A lone glycine interrupts the larger side chains that line a helical site on an OmpH family outer membrane protein from Bacteroidota. This protein was the target, and the binder was an antibody Fv, numbered sequentially along each chain. All structures and effects here were computed, and none came from a binding experiment.

Target: MKKVFGILLFAALLFTAQDGFAQSFKTGHINRDDIIMALPDYDTAMKQYNAFGQELTNALELMQVEYNNKLDQYVKDSKTLTDLVKANKEQELADMQNRINNFQQQAQVQLQEKQAELLNPIIEKVTTAINDVAKEGGYVYIYDVRTLVYVDTVKSTDIAPLVKSKLGIKE

Starting design: VH: EVQLVESGGGLMRPGGSLKLSCAASGFAFIFFSMSWVRQTPEKRLEWVAYISQSGSTIYYADTEKGRFTISRDNAKNTLYLQLSSLKIEDTAMYYCVRLQNFSFAILYWGQGTSVTVSS VL: DIKMTQSPSSMYASLGERVTFTCKASQDIDYKLSWFQQRPGKSPKTLIYRAYLSVDGVPSRFSGSGSGQDYSLTISSLEYEDMGVYFCLQHYSTHPTFGGGTKLELK

Here is the predicted structure of the unmutated complex.
Amino acid sequence: MKKVFGILLFAALLFTAQDGFAQSFKTGHINRDDIIMALPDYDTAMKQYNAFGQELTNALELMQVEYNNKLDQYVKDSKTLTDLVKANKEQELADMQNRINNFQQQAQVQLQEKQAELLNPIIEKVTTAINDVAKEGGYVYIYDVRTLVYVDTVKSTDIAPLVKSKLGIKE
Amino acid sequence: EVQLVESGGGLMRPGGSLKLSCAASGFAFIFFSMSWVRQTPEKRLEWVAYISQSGSTIYYADTEKGRFTISRDNAKNTLYLQLSSLKIEDTAMYYCVRLQNFSFAILYWGQGTSVTVSS
Amino acid sequence: DIKMTQSPSSMYASLGERVTFTCKASQDIDYKLSWFQQRPGKSPKTLIYRAYLSVDGVPSRFSGSGSGQDYSLTISSLEYEDMGVYFCLQHYSTHPTFGGGTKLELK
Repeated sequence: MKKVFGILLFAALLFTAQDGFAQSFKTGHINRDDIIMALPDYDTAMKQYNAFGQELTNALELMQVEYNNKLDQYVKDSKTLTDLVKANKEQELADMQNRINNFQQQAQVQLQEKQAELLNPIIEKVTTAINDVAKEGGYVYIYDVRTLVYVDTVKSTDIAPLVKSKLGIKE
Repeated sequence: EVQLVESGGGLMRPGGSLKLSCAASGFAFIFFSMSWVRQTPEKRLEWVAYISQSGSTIYYADTEKGRFTISRDNAKNTLYLQLSSLKIEDTAMYYCVRLQNFSFAILYWGQGTSVTVSS
Repeated sequence: DIKMTQSPSSMYASLGERVTFTCKASQDIDYKLSWFQQRPGKSPKTLIYRAYLSVDGVPSRFSGSGSGQDYSLTISSLEYEDMGVYFCLQHYSTHPTFGGGTKLELK
């Protein structure tokens, strides 16, 4: 009885010791942007972003066309203008360009906000899928390959296929 | 500051294909029409293609004979040129350029990417 | 297409000289002409657009002139850094076309 019990206990300890004896950190890598762009949601977001950008471009167009027309007329007239009239027209052109620049700067902020609004839900969806794959696979770190100078593709696991499967992306 | 960085050039055989990219930064890319311009080994400059801000209006130089496709991804601030059915005469430095809006005047030039087509 | 002719193909000048480049269009281009400088081993750089308008940062010694079919770029006093090839472009049509260029070398 004691010898049989000791053998079973010793075998159980050896089994558990073998599983925990050599511990290494499991790492993976992925190109997150490739996953984001593979989702149909990205194509929809890109179309909506372009439509919003077009609305801002349409609002800008009238100012730009007027400026270009006044610029063209100034080029034709300037050699026959007095210095005072020339200076006044140059100031008018500078003021128009400043208003255009201010509109473009404000529009750039709105474009950045719109892009975040459209892409953040997609980024969150992909990030959740990466986290789920990482937890299921026992990974300690998942690296985005865009931030790496080098990755050993044998020792580090490319989890893109698993993440695509979790998101329902067919290859 | 306005930056235009081309990539994707290389050495190709006749009949091959290549996709050029131009990464834009320092300005609101979506507001500007863009073009590709190339410089031959003889140093001649040739306009290649134009694309409007939304991509809805596109013009090509007659010399491409329908072999090239210009496109843009405004969310990625990137301009593309797909070169297909490459010929030896397509050997050039390819420049990405930003135009003055609602005009074909070129105001900013990229650094260029080299395409060589040889047998 | 609108043909743009630049001649001569090359010229020599000394530092401090006044230098004039010429460009002729095959039709009236309504002041829609640009000038570019390409220094050895560098990308082109826009100097002038709409025949007369300087791009920001271009030295005041560069000036454009002309109308109709005939346009000129003038360097009032040549400097060492002005060596290179000078190109014109019509931006009047939807198919912009370049001149063949004029190479400027120091004597």

The starting design served as the first baseline, and a mutant replaced the baseline only if it was predicted to be better.

## Heavy-chain S54E with light-chain R50K

Heavy-chain S54E and light-chain R50K together were predicted to impair binding. Heavy-chain Ser54 had only grazed target Gln54, whereas light-chain Arg50 lay against target Leu71 and formed a salt bridge with Asp72. Lysine kept the charge but lacked arginine's broad hydrogen-bonding group, and glutamate added a negative charge. The mutant could not be placed reliably, and neither mutation could be singled out.

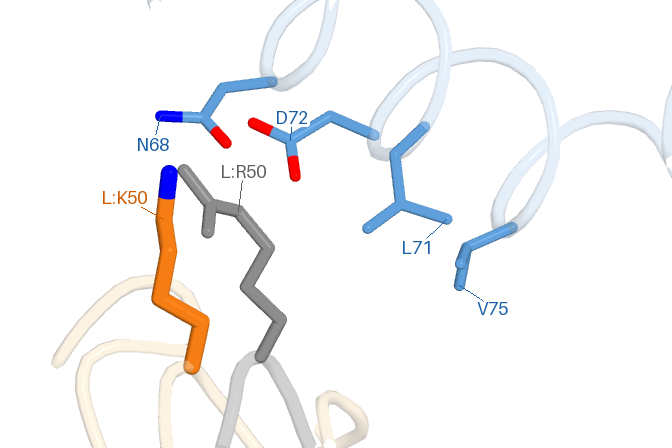
Light-chain R50K near target Leu71 and Asp72, with the old side chain gray, the new one orange and target residues blue. In every panel, a dashed line is a polar contact in that particular model; a bond that most other predictions lack is treated as absent in the text.

## Light-chain Y31Q

Predicted affinity fell with light-chain Y31Q. The tyrosine in CDR-L1 had rested against target Val75 and Lys76. Glutamine probably covered their nonpolar carbons less well than a ring, although its position was too uncertain to confirm this.

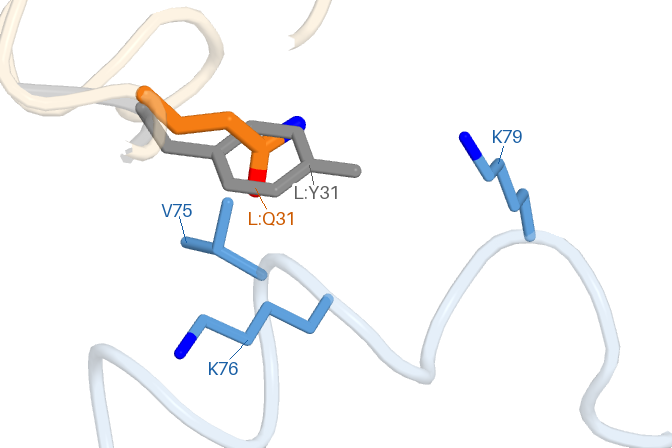
Light-chain Y31Q laid onto the baseline pose, beside target Val75 and Lys76.

## Heavy-chain F31K/F32L

Heavy-chain F31K/F32L was predicted to be strongly deleterious, and no dependable pose emerged. In CDR-H1, Phe31 had nestled among target Leu56, Thr57, Leu60, Gln104, Ala107 and Leu111, while Phe32 merely brushed Gln104. Placing a charge in that largely hydrophobic patch was the likelier problem, but the pair did not isolate it.

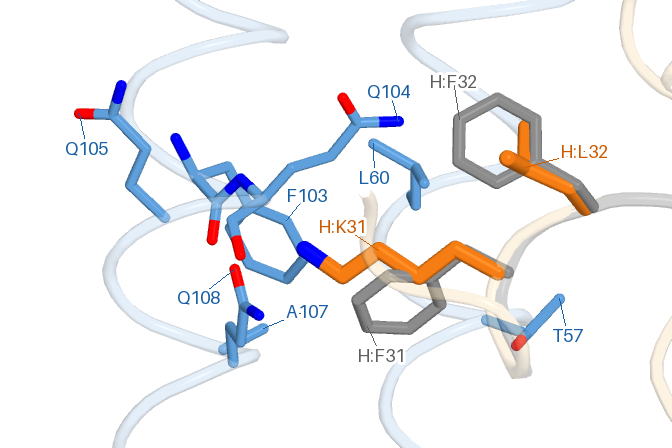
Heavy-chain F31K/F32L laid onto the baseline pose, near target Leu60, Gln104 and Ala107.

## Heavy-chain I30M with light-chain D30R

Combining heavy-chain I30M with light-chain D30R made predicted binding much weaker. Heavy-chain Ile30 had sat against target Gly53 and Leu111, and light-chain Asp30 had paired with target Lys76. Methionine was longer and more flexible, while arginine would have set like charges together. Either could have contributed, and the model gave no trustworthy arrangement.

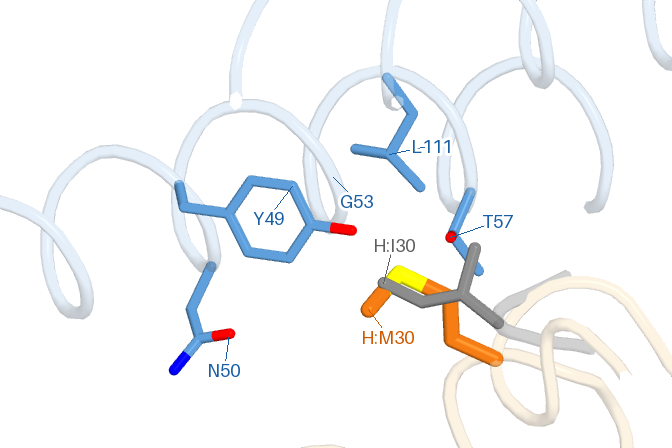
Heavy-chain I30M near target Gly53 and Leu111.

## Heavy-chain I30R

Heavy-chain I30R was predicted to bind far worse and left the pose unresolved. Glycine has no side chain, so target Gly53 offered a shallow spot where isoleucine could approach the helix closely while also meeting Leu111. A long, charged arginine presumably suited neither the space nor its chemistry.

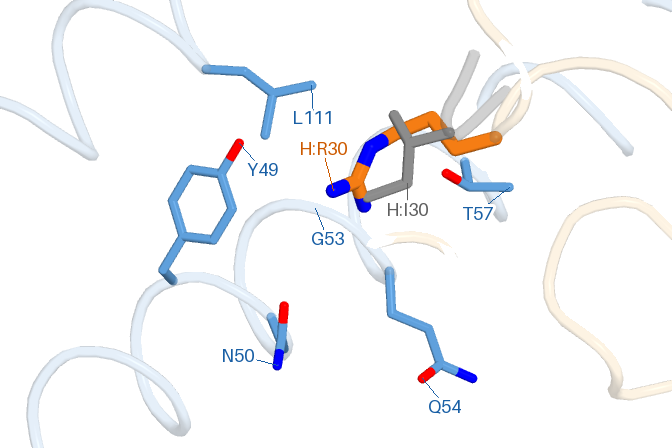
Heavy-chain I30R beside target Gly53 and Leu111.

## Light-chain K32Y

With light-chain K32Y, predicted affinity dropped sharply. Lys32 in CDR-L1 had formed a salt bridge with target Asp72, which neutral tyrosine could not reproduce. Lost charge pairing or added bulk may have been responsible, but the mutant's contacts could not be established.

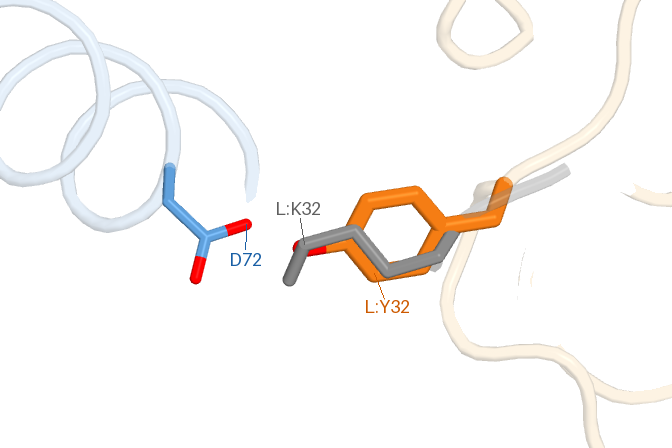
Light-chain K32Y opposite target Asp72.

## Heavy-chain N101L

Heavy-chain N101L was predicted to improve binding and became the baseline. Asn101 in CDR-H3 had touched target Gln64 and hydrogen-bonded through its backbone to Asn68. Leucine gave up that bond, kept Gln64 and reached Leu60, plausibly extending the hydrophobic cluster around heavy-chain Phe31.

Other contacts shifted too. Heavy-chain framework Asp73 gained a hydrogen bond to target Tyr42, while heavy-chain Gln100 lost its bond to target Asn68. Heavy-chain Gln53 and Ala75 left target Thr57 and Tyr49, respectively.

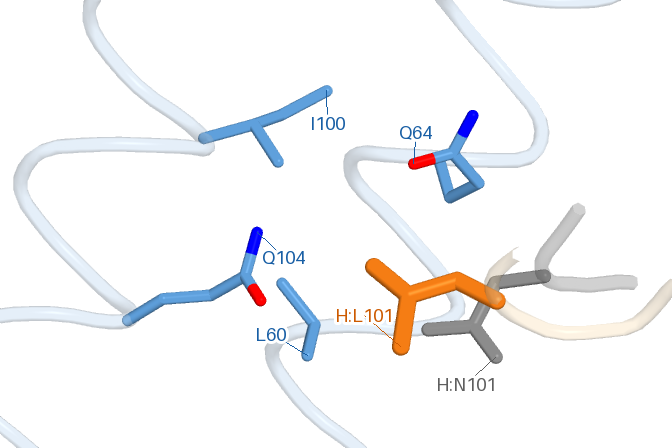
Heavy-chain N101L near target Leu60 and Gln64.

## Heavy-chain F31I/L101V

Predicted binding was far weaker for heavy-chain F31I/L101V. Both original side chains had met target Leu60, with Phe31 also covering the surrounding patch and Leu101 touching Gln64. The replacements were hydrophobic but smaller and branched nearer the backbone, so they may have fallen short. No reliable pose was available to check this.

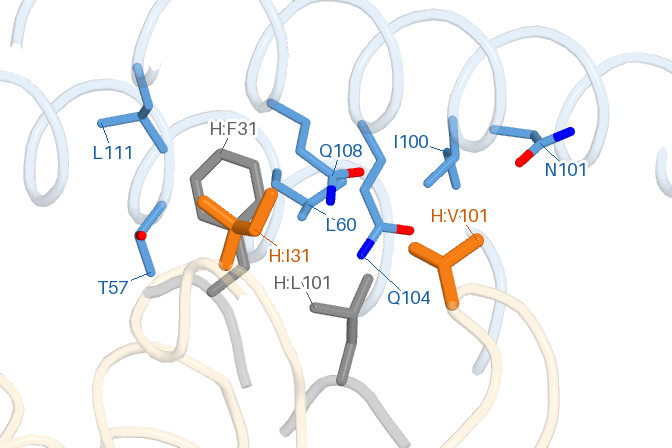
Heavy-chain F31I/L101V near target Thr57, Leu60 and Leu111.

## Heavy-chain A28I/Q53G

Predicted affinity rose greatly with heavy-chain A28I/Q53G, and both mutations were carried forward. In CDR-H1, Ala28 had touched target Gln108, and the larger isoleucine reached Gln104 as well. Heavy-chain position 53 in CDR-H2 made no lasting contact before or after, but neighboring Ser54 now leaned on target Gln54 and hydrogen-bonded to it. Meanwhile, light-chain Tyr31 lost touch with target Val75.

Isoleucine may have buried more surface, and glycine may have let its loop settle closer. The credit could not be divided between them.

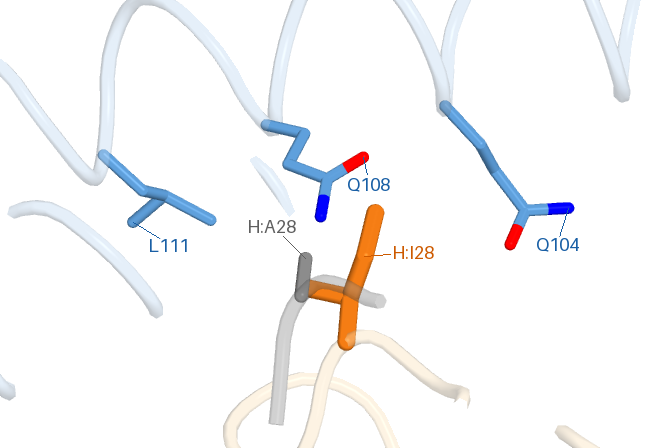
Heavy-chain A28I beside target Gln104 and Gln108.

## Heavy-chain I30L with light-chain Y31Q

Heavy-chain I30L paired with light-chain Y31Q was predicted to bind worse. Heavy-chain Ile30 by then touched target Tyr49, Gly53 and Leu111, and leucine, the same size but differently branched, missed Leu111. Light-chain Gln31 failed to keep tyrosine's contact with target Lys76. This mutant alone could not show which loss mattered.

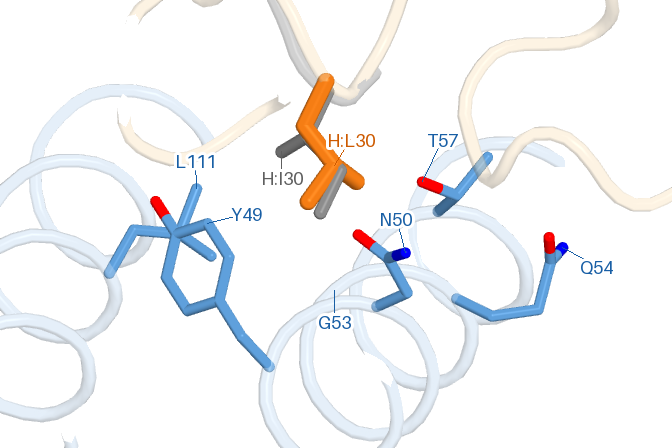
Heavy-chain I30L among target Tyr49, Gly53 and Leu111.

## Heavy-chain S54R

Heavy-chain S54R was predicted to impair binding severely. Like serine, arginine touched target Gln54 and hydrogen-bonded to it, and heavy-chain Ile30 even gained contact with target Asn50. The contacts therefore did not explain the result, although confining a large, charged side chain may have been costly.

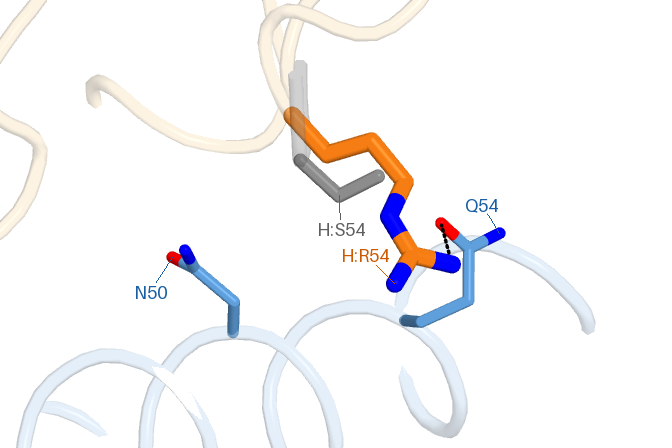
Heavy-chain S54R near target Asn50 and Gln54.

## Light-chain Y31Q on the updated baseline

This time light-chain Y31Q was predicted to be roughly neutral, and the baseline stayed. Glutamine gave up the contact with target Lys76. Tyrosine had already parted from target Val75, which may explain why it mattered less than in the starting design. The result also pointed to heavy-chain I30L as the main liability in their earlier pairing.

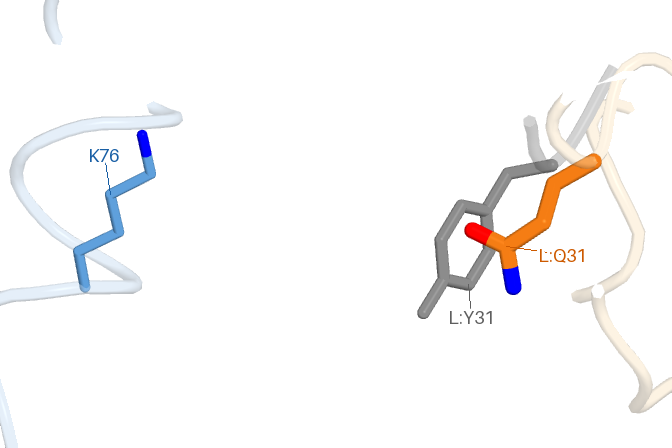
Light-chain Y31Q beside target Lys76.

## Heavy-chain I30W

Predicted affinity fell steeply with heavy-chain I30W, and the model found no convincing placement. Tryptophan's rings were probably too large for the space isoleucine occupied among target Tyr49, Gly53 and Leu111. Together with the leucine result, this suggested that shape mattered as well as hydrophobicity.

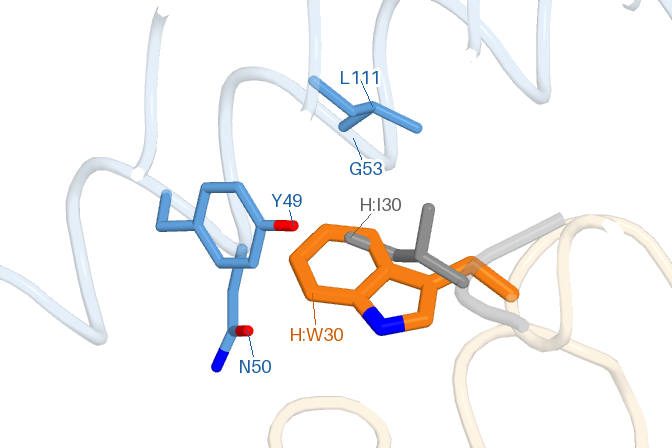
Heavy-chain I30W near target Tyr49, Gly53 and Leu111.

## Heavy-chain F31I

On its own, heavy-chain F31I was predicted to be highly deleterious. Isoleucine retained target Leu60 but lost Leu56, Thr57, Ala107 and Leu111, and heavy-chain Ile28 slipped away from target Gln104. The broad phenyl ring apparently spanned a patch that a smaller aliphatic group could not, consistent with both earlier mutants at this position.

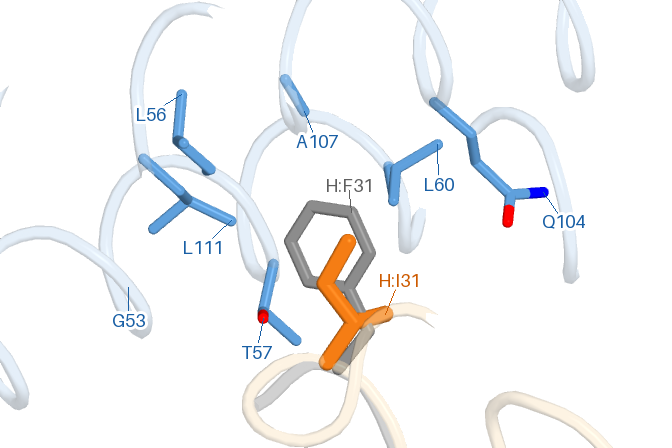
Heavy-chain F31I among target Leu56, Thr57, Leu60, Ala107 and Leu111.

## Heavy-chain S54R with light-chain Y31Q

Heavy-chain S54R combined with light-chain Y31Q was predicted to bind much worse. The baseline's serine had engaged target Gln54 and its tyrosine target Lys76, but the mutant's pose was too doubtful for comparison. Given the single mutants on this baseline, arginine was probably the main cause.

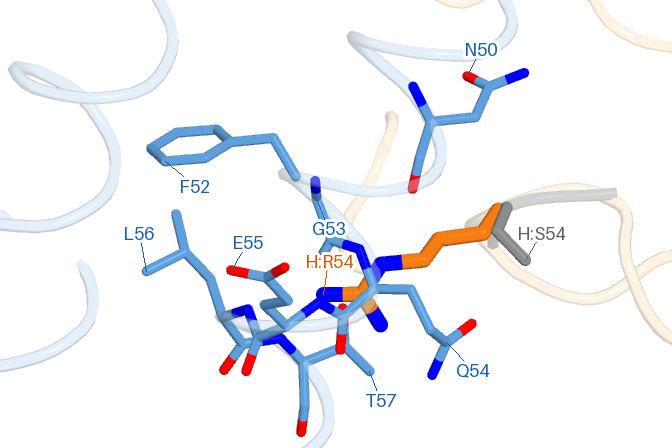
Heavy-chain S54R laid onto the baseline pose, near target Asn50 and Gln54.

## The resulting design

The best design carried heavy-chain A28I/Q53G/N101L. It was predicted to bind far better than the starting design, with moderate confidence in the modelled interface.

Final design: VH: EVQLVESGGGLMRPGGSLKLSCAASGFIFIFFSMSWVRQTPEKRLEWVAYISGSGSTIYYADTEKGRFTISRDNAKNTLYLQLSSLKIEDTAMYYCVRLQLFSFAILYWGQGTSVTVSS VL: DIKMTQSPSSMYASLGERVTFTCKASQDIDYKLSWFQQRPGKSPKTLIYRAYLSVDGVPSRFSGSGSGQDYSLTISSLEYEDMGVYFCLQHYSTHPTFGGGTKLELK

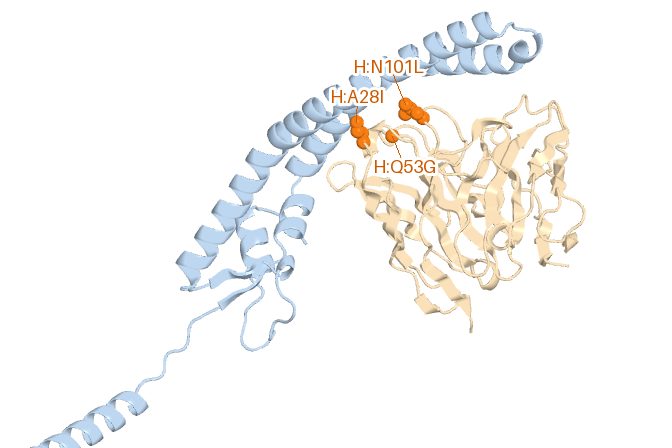
The whole final complex, with the target pale blue, the binder pale orange and side chains that differ from the start as orange spheres.

## What the target wanted

The predictions favored closely fitted hydrophobic side chains at the center: heavy-chain Phe31 across target Leu56, Thr57, Leu60, Ala107 and Leu111, heavy-chain Ile30 over target Gly53, and heavy-chain Leu101 against target Leu60 and Gln64. They also favored heavy-chain Ile28 and Gly53 as a pair, and a small, polar heavy-chain Ser54 facing target Gln54. Heavy-chain Phe102 and framework residues 73 to 76 added contacts but went untested.

At the edge, the models supported keeping positive light-chain residues near target Asp72. Arg50 retained its salt bridge, while the case for Lys32 came from the starting design, as its bridge was absent from the final one. Light-chain position 31 tolerated glutamine only in the later baseline.

The changes predicted to be most worth avoiding were charge, bulk or altered branching at heavy-chain position 30, loss of the ring at heavy-chain position 31, and arginine at heavy-chain position 54.